User: The target is an integron gene cassette protein from Gammaproteobacteria: MDTSVVFKTELFQPFLPEDSQVNPKVYGAELAYWLAKELAGQGIYTSYPEYEDWGWFIEFIVEDNEYWLCCGNFENEENMWKCFLKRHSKGLFKKTLAPLEPVIPLLNAVRLLLDETPEISSIEWSSEHDT
The starting binder is a nanobody: EVQLVESGGGQVETGGSLRLSCQASGSISSIYTMAWFRQRPGKEREFVATINVKKDSTTYGSSVKGRFTISRDNAKSTVYLQMNSLKPEDTAVYYCYANWANRYSWGQGTQVTVSS

A model of the two together, with the target as the first chain:
Amino acid sequence: MDTSVVFKTELFQPFLPEDSQVNPKVYGAELAYWLAKELAGQGIYTSYPEYEDWGWFIEFIVEDNEYWLCCGNFENEENMWKCFLKRHSKGLFKKTLAPLEPVIPLLNAVRLLLDETPEISSIEWSSEHDT
Amino acid sequence: EVQLVESGGGQVETGGSLRLSCQASGSISSIYTMAWFRQRPGKEREFVATINVKKDSTTYGSSVKGRFTISRDNAKSTVYLQMNSLKPEDTAVYYCYANWANRYSWGQGTQVTVSS
Repeated sequence: MDTSVVFKTELFQPFLPEDSQVNPKVYGAELAYWLAKELAGQGIYTSYPEYEDWGWFIEFIVEDNEYWLCCGNFENEENMWKCFLKRHSKGLFKKTLAPLEPVIPLLNAVRLLLDETPEISSIEWSSEHDT
Repeated sequence: EVQLVESGGGQVETGGSLRLSCQASGSISSIYTMAWFRQRPGKEREFVATINVKKDSTTYGSSVKGRFTISRDNAKSTVYLQMNSLKPEDTAVYYCYANWANRYSWGQGTQVTVSS
């Protein structure tokens, strides 16, 4: 199943200058906020965007399954972006990953959203190792 | 709750065409998107096509783009998959899918078999 996407756009330039951040080049806030807003317009409800030292994410919870949609720059290329799914472990002793089926509403909504946004191009979905 | 019923599967020769239908019933006014997925023999279920039933925007999996068309008829609460230029690798069980908010429903599937 395709759980990762790369694409090109100029929409998500950072608000703050790189030099003023603790972790320079941690981009993705604008993309994560845009995703959360547009997904809510499709009835797909996520957390507010959150961040880590590698990038930003939004959390999607369904049927006791926790997923992150992670967002960031792709390959240090200006205007290249990547979103990918992270599935969290669940169950006794956290031995199994959250299944892929319950997250399909989120992935479907992202597919439509990227494709219908004229400023976004070069959209390539992949079945990269989902972790 | 939403129930989905697929129809239109069957056997066809390479290069042929089929049209699948998926009729939705239940709380259908809440549906945001409908889609087709397929499961080929020995493979995981994979994305085929989706449509936003509010604004008719569509997107397709790379292996079917240009050959398959998803469409809808709101009066019949039905979504279609027109499959043209069929290949043996399109042989699969095709599943209708619908989602509303963070919920979803699957149909039971319809078999499509493309012979050489």
Where does it sit?

Model: Mainly on a helical stretch of the target from E101 to E116, and on Q42, G43, Y45 and F60. Numbering is sequential along each chain, rather than by an antibody scheme. All structures and outcomes here are computed, not measured.

User: How does a binder with A101→G and R103→V rank against the start?

Model: About level, as predicted. Both CDR3 positions only graze the target, and V103 drifts out of contact. Hydrogen bonds to target N108 and the Y45 backbone disappear without evident cost. The start remains the working design.

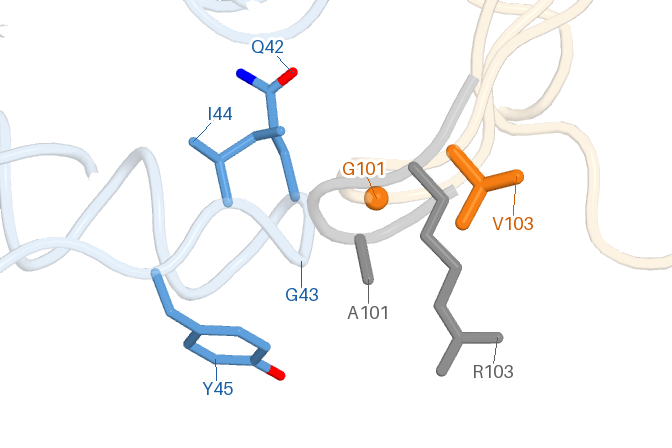
A101→G and R103→V near target Q42 to Y45, with old side chains gray, new ones orange and target residues blue. Only one of the repeated predictions is pictured each time, with dashes for its possible hydrogen bonds; the text follows the consensus of the predictions, so the two can differ.

User: Claim: T33→K, T58→L and Y97→H leave binding about equal. True or false?

Model: False; predicted binding is far worse, with no reliable pose. Binder T33 rests on target L112, and Y97 on I104 and P105. Charge or added polarity may suit these nonpolar surfaces poorly, but no mutation is isolated.

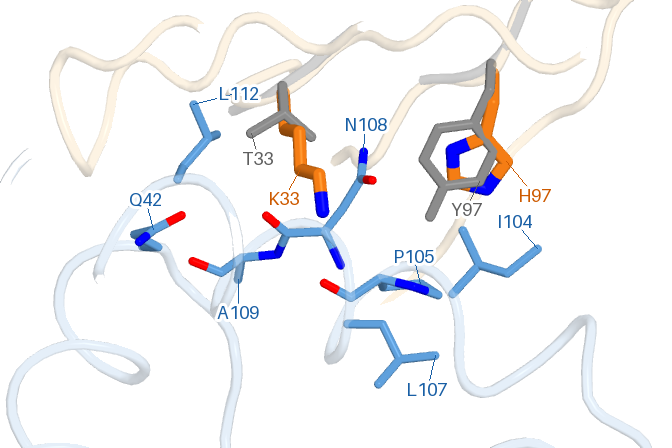
Y97→H and T33→K overlaid on the earlier pose, near target I104, P105 and L112.

User: Does it bind better with T50→V, T58→D and Y97→R?

Model: No, it is predicted to be far worse, and its placement is uncertain. Valine lacks the hydroxyl that binder T50 offers target N108, and arginine would bring charge to I104. Either could hurt.

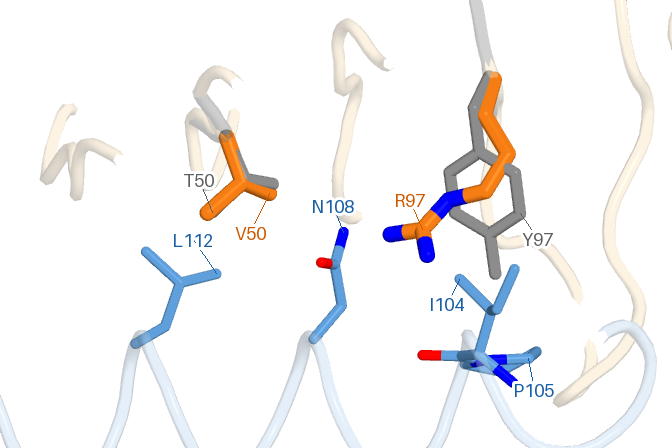
Y97→R and T50→V overlaid on the earlier pose, near target I104, P105, N108 and L112.

User: Where do T58→R and Y97→N rank?

Model: Below the working design, computationally. Binder position 58 stays peripheral, while N97 merely brushes target I104 and N108, and binder T50 and N52 lose contacts. Removing the ring that covers I104 and P105 seems the likelier cause.

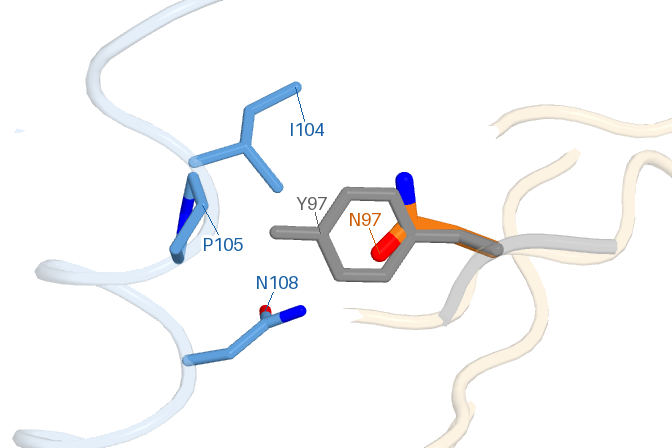
Y97→N beside target I104, P105 and N108.

User: Is it true that N52→F, R103→Y and Y104→F make little difference?

Model: False; the prediction is far worse, without a dependable pose. Binder N52 lies against target L112, R103 skims P105, and Y104 covers E101, P102 and P105. The added rings might not fit, though the contacts cannot settle that.

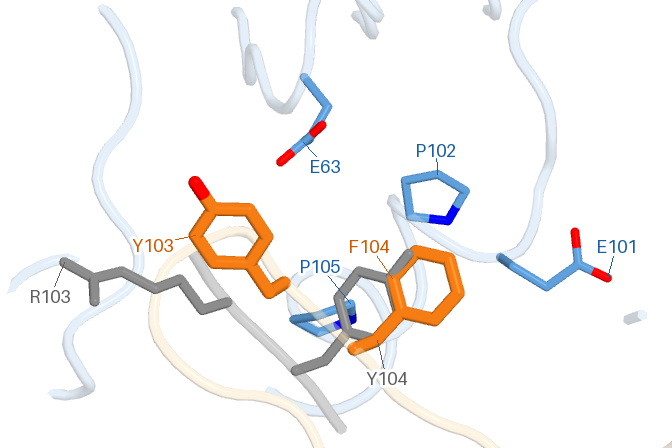
Y104→F and R103→Y near target E101, P102 and P105.

User: Do Y32→N and T58→V improve binding?

Model: No, modelled binding is worse. In CDR1, Y32 spans target Q42 and G43, whereas the smaller asparagine keeps only Q42. V58 stays marginal. Binder E44 also comes near target D130, and their like charges may repel.

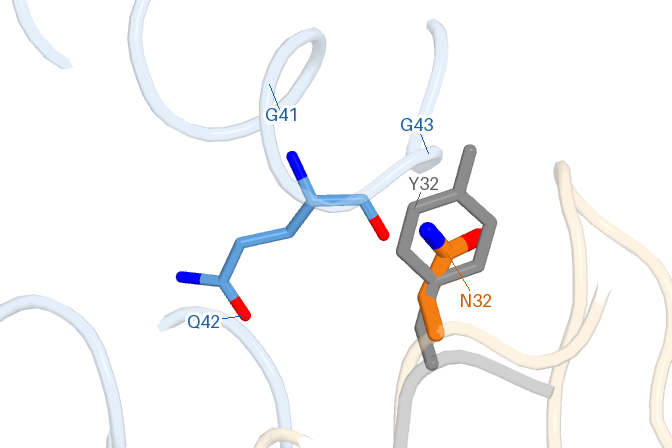
Y32→N beside target G41, Q42 and G43.

User: How would you rank Y32→R, A35→P and S57→T?

Model: Far below the working design in the predictions, with no trustworthy pose. Proline could distort the strand at binder position 35, arginine replaces the ring on target Q42, and threonine's methyl might disturb the hydrogen bond to target E116.

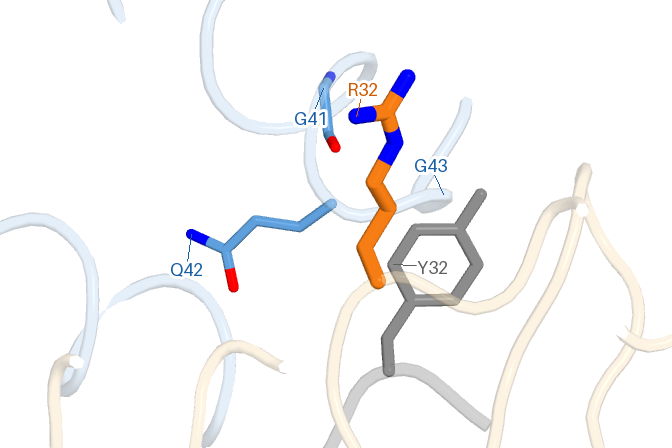
Y32→R near target G41, Q42 and G43.

User: True or false: N99→V and Y104→H bind about as well as the working design.

Model: False; binding is expected to be far worse, and the pose is unresolved. Both original CDR3 residues lean on target P105, so branched valine and the smaller, more polar histidine may together spoil that fit.

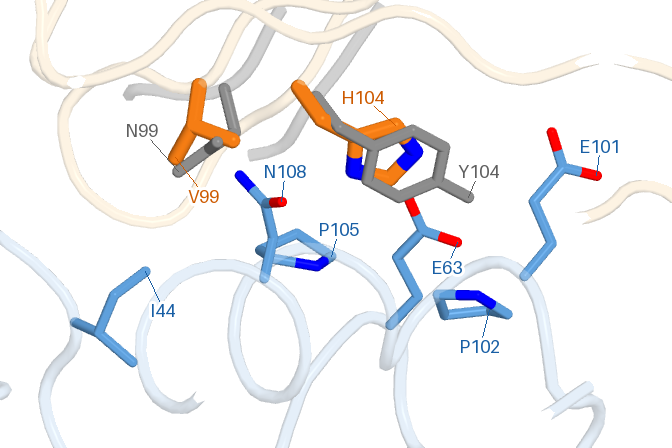
Y104→H and N99→V near target E101, P102, P105 and N108.

User: Is binding better with N99→Q and A101→G?

Model: Yes, it is predicted to be better, making this the working design. Glutamine, one carbon longer, keeps the contact with target P105 and adds hydrogen bonds to its backbone and to N108. That reach plausibly explains the gain, since G101 remains peripheral and appeared earlier in a level variant. Binder S57 also settles against target E116, while N102 loses its bond to target Y45.

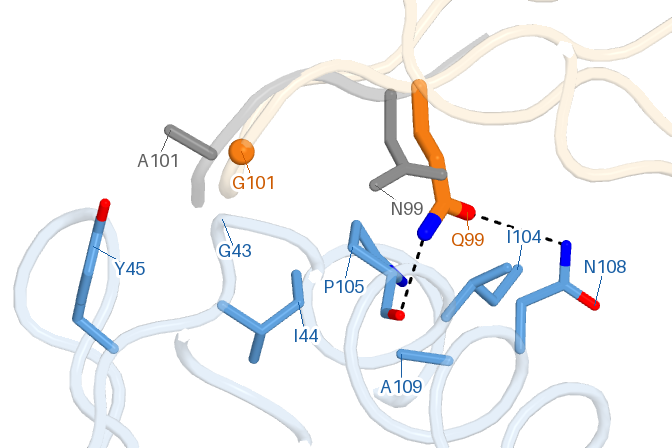
N99→Q and A101→G near target G43, I44, P105 and N108.

User: Where does a variant with N102→Q and Y104→F stand?

Model: Above the working design by prediction, so it takes over. Binder N102 touches target F60; the longer Q102 also reaches I44 and restores the hydrogen bond to the Y45 backbone. F104 gives up target P102 but keeps E101 and P105, suggesting that the ring matters more than the hydroxyl.

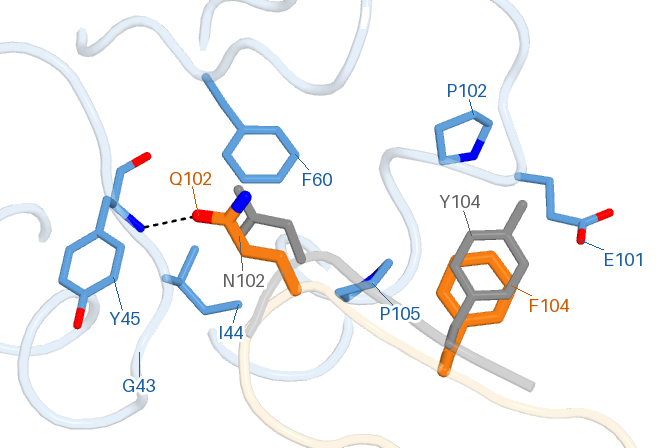
N102→Q and Y104→F near target I44, Y45, F60, E101 and P105.

User: Claim: S57→Y, Y97→K and F104→L are about neutral. Is that so?

Model: No; computed binding is far worse, with no convincing placement. The binder loses its rings on target I104 and P105, and a bulky tyrosine replaces the small serine bonded to E116. Any of these could be responsible.

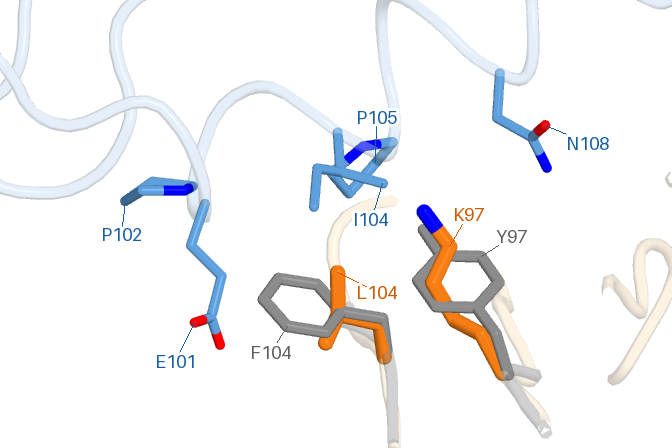
F104→L and Y97→K overlaid on the earlier pose, near target E101, I104 and P105.

User: Do Q99→N and Q102→N help?

Model: No, the prediction is far worse. Binder N99 still touches target P105 but loses both hydrogen bonds. N102 keeps target Y45 and F60 but loses I44. Binder N52 also drops a bond to target E116, and a few new contacts elsewhere do not compensate. The glutamines evidently matter, though their separate shares are unknown.

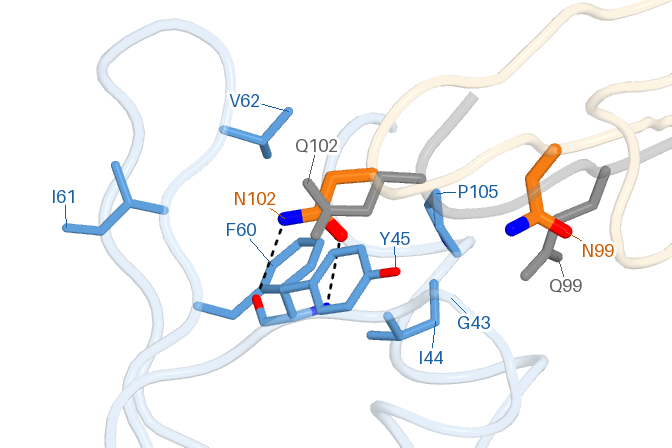
Q102→N and Q99→N near target I44, Y45, F60 and P105.

User: How do Y32→L and K55→R rank?

Model: Level in predicted binding, so the working design stays. Arginine preserves lysine's salt bridge to target E116. Leucine touches target Q42 more lightly than tyrosine, and binder N52 lets go of target L112 and E116, with no apparent net cost.

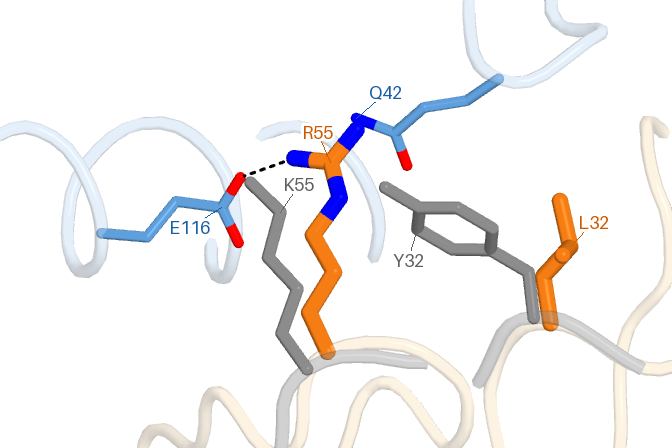
Y32→L and K55→R beside target Q42 and E116.

User: True or false: Y32→V, T50→P and F104→Q leave binding much the same.

Model: False; it is modelled as worse. Binder V32 no longer holds target Q42, P50 keeps L112 but cannot bond to N108, and N52 loses its contacts. Q104 retains target E101 and P105 and adds a bond to the E101 backbone, apparently too little to offset the losses.

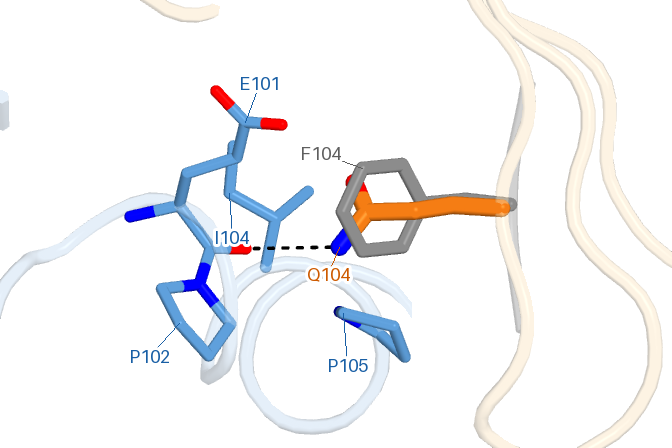
F104→Q near target E101, P102, I104 and P105.

User: Does the nanobody bind better with Y32→L, T33→F and T58→H?

Model: Yes, according to the prediction, and this becomes the working design. Binder T33 touches target L112, whereas F33 covers both L112 and A109. L32 keeps target Q42, H58 stays marginal, and binder N52 leaves L112. Wider hydrophobic coverage by F33 is the likeliest explanation, although it is not isolated.

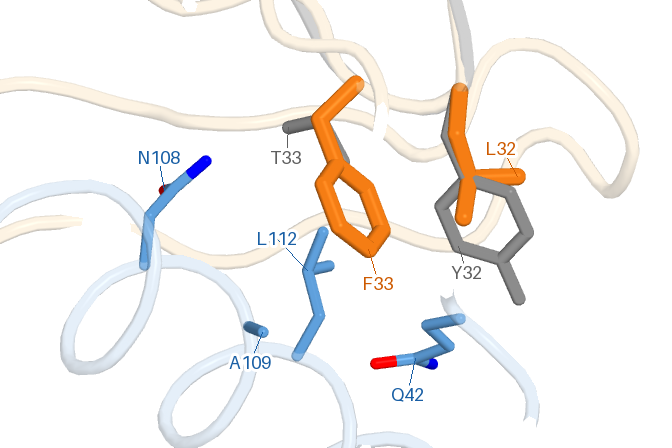
T33→F and Y32→L near target Q42, A109 and L112.

User: Where would F33→H and A35→V place?

Model: Below the working design in predicted binding. Histidine keeps target L112 and bonds to Q42 but loses A109, while V35, like alanine, only skims N108. Binder T59 gains a bond to target D115, and N52 loses its bond to E116. A nonpolar ring seems to suit position 33 better.

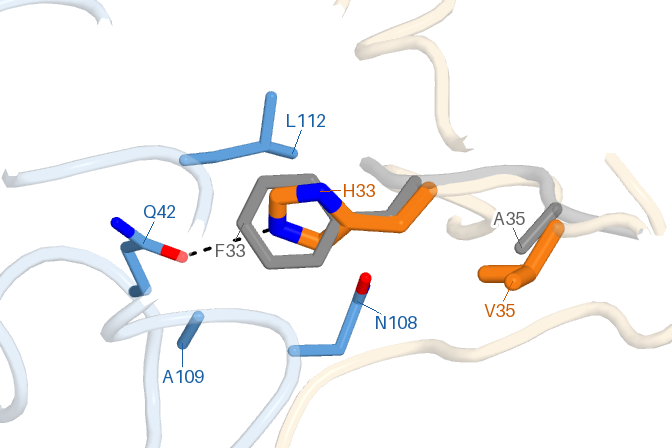
F33→H and A35→V near target Q42, N108, A109 and L112.

User: Which design is best overall?

Model: The one carrying Y32→L, T33→F, T58→H, N99→Q, A101→G, N102→Q and Y104→F. It has a confidently modelled interface and is predicted to bind far better than the start: EVQLVESGGGQVETGGSLRLSCQASGSISSILFMAWFRQRPGKEREFVATINVKKDSHTYGSSVKGRFTISRDNAKSTVYLQMNSLKPEDTAVYYCYAQWGQRFSWGQGTQVTVSS

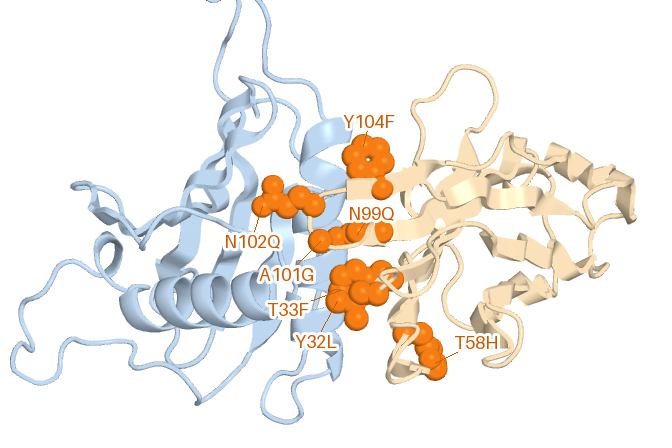
The final complex, with the target pale blue, the binder pale orange and side chains that differ from the start as orange spheres.

User: What does this target want from a binder?

Model: The predictions favor aromatic cover along its helix: binder F33 on target A109 and L112, Y97 on I104, and F104 on E101 and P105. Framework F37 and W106 also meet target I104, and F47 meets R111.

They favor polar groups with enough reach, too: binder Q99 for target N108 and the P105 backbone, and Q102 for the Y45 backbone beside I44 and F60. Binder T50 bonds to target N108, while N52, S57 and a positive charge at 55 engage target E116.

They disfavor shortening both glutamines. Replacing binder Y97, putting polar residues at 33 or introducing proline at 35 or 50 also looks risky, although each of those mutations comes bundled with others.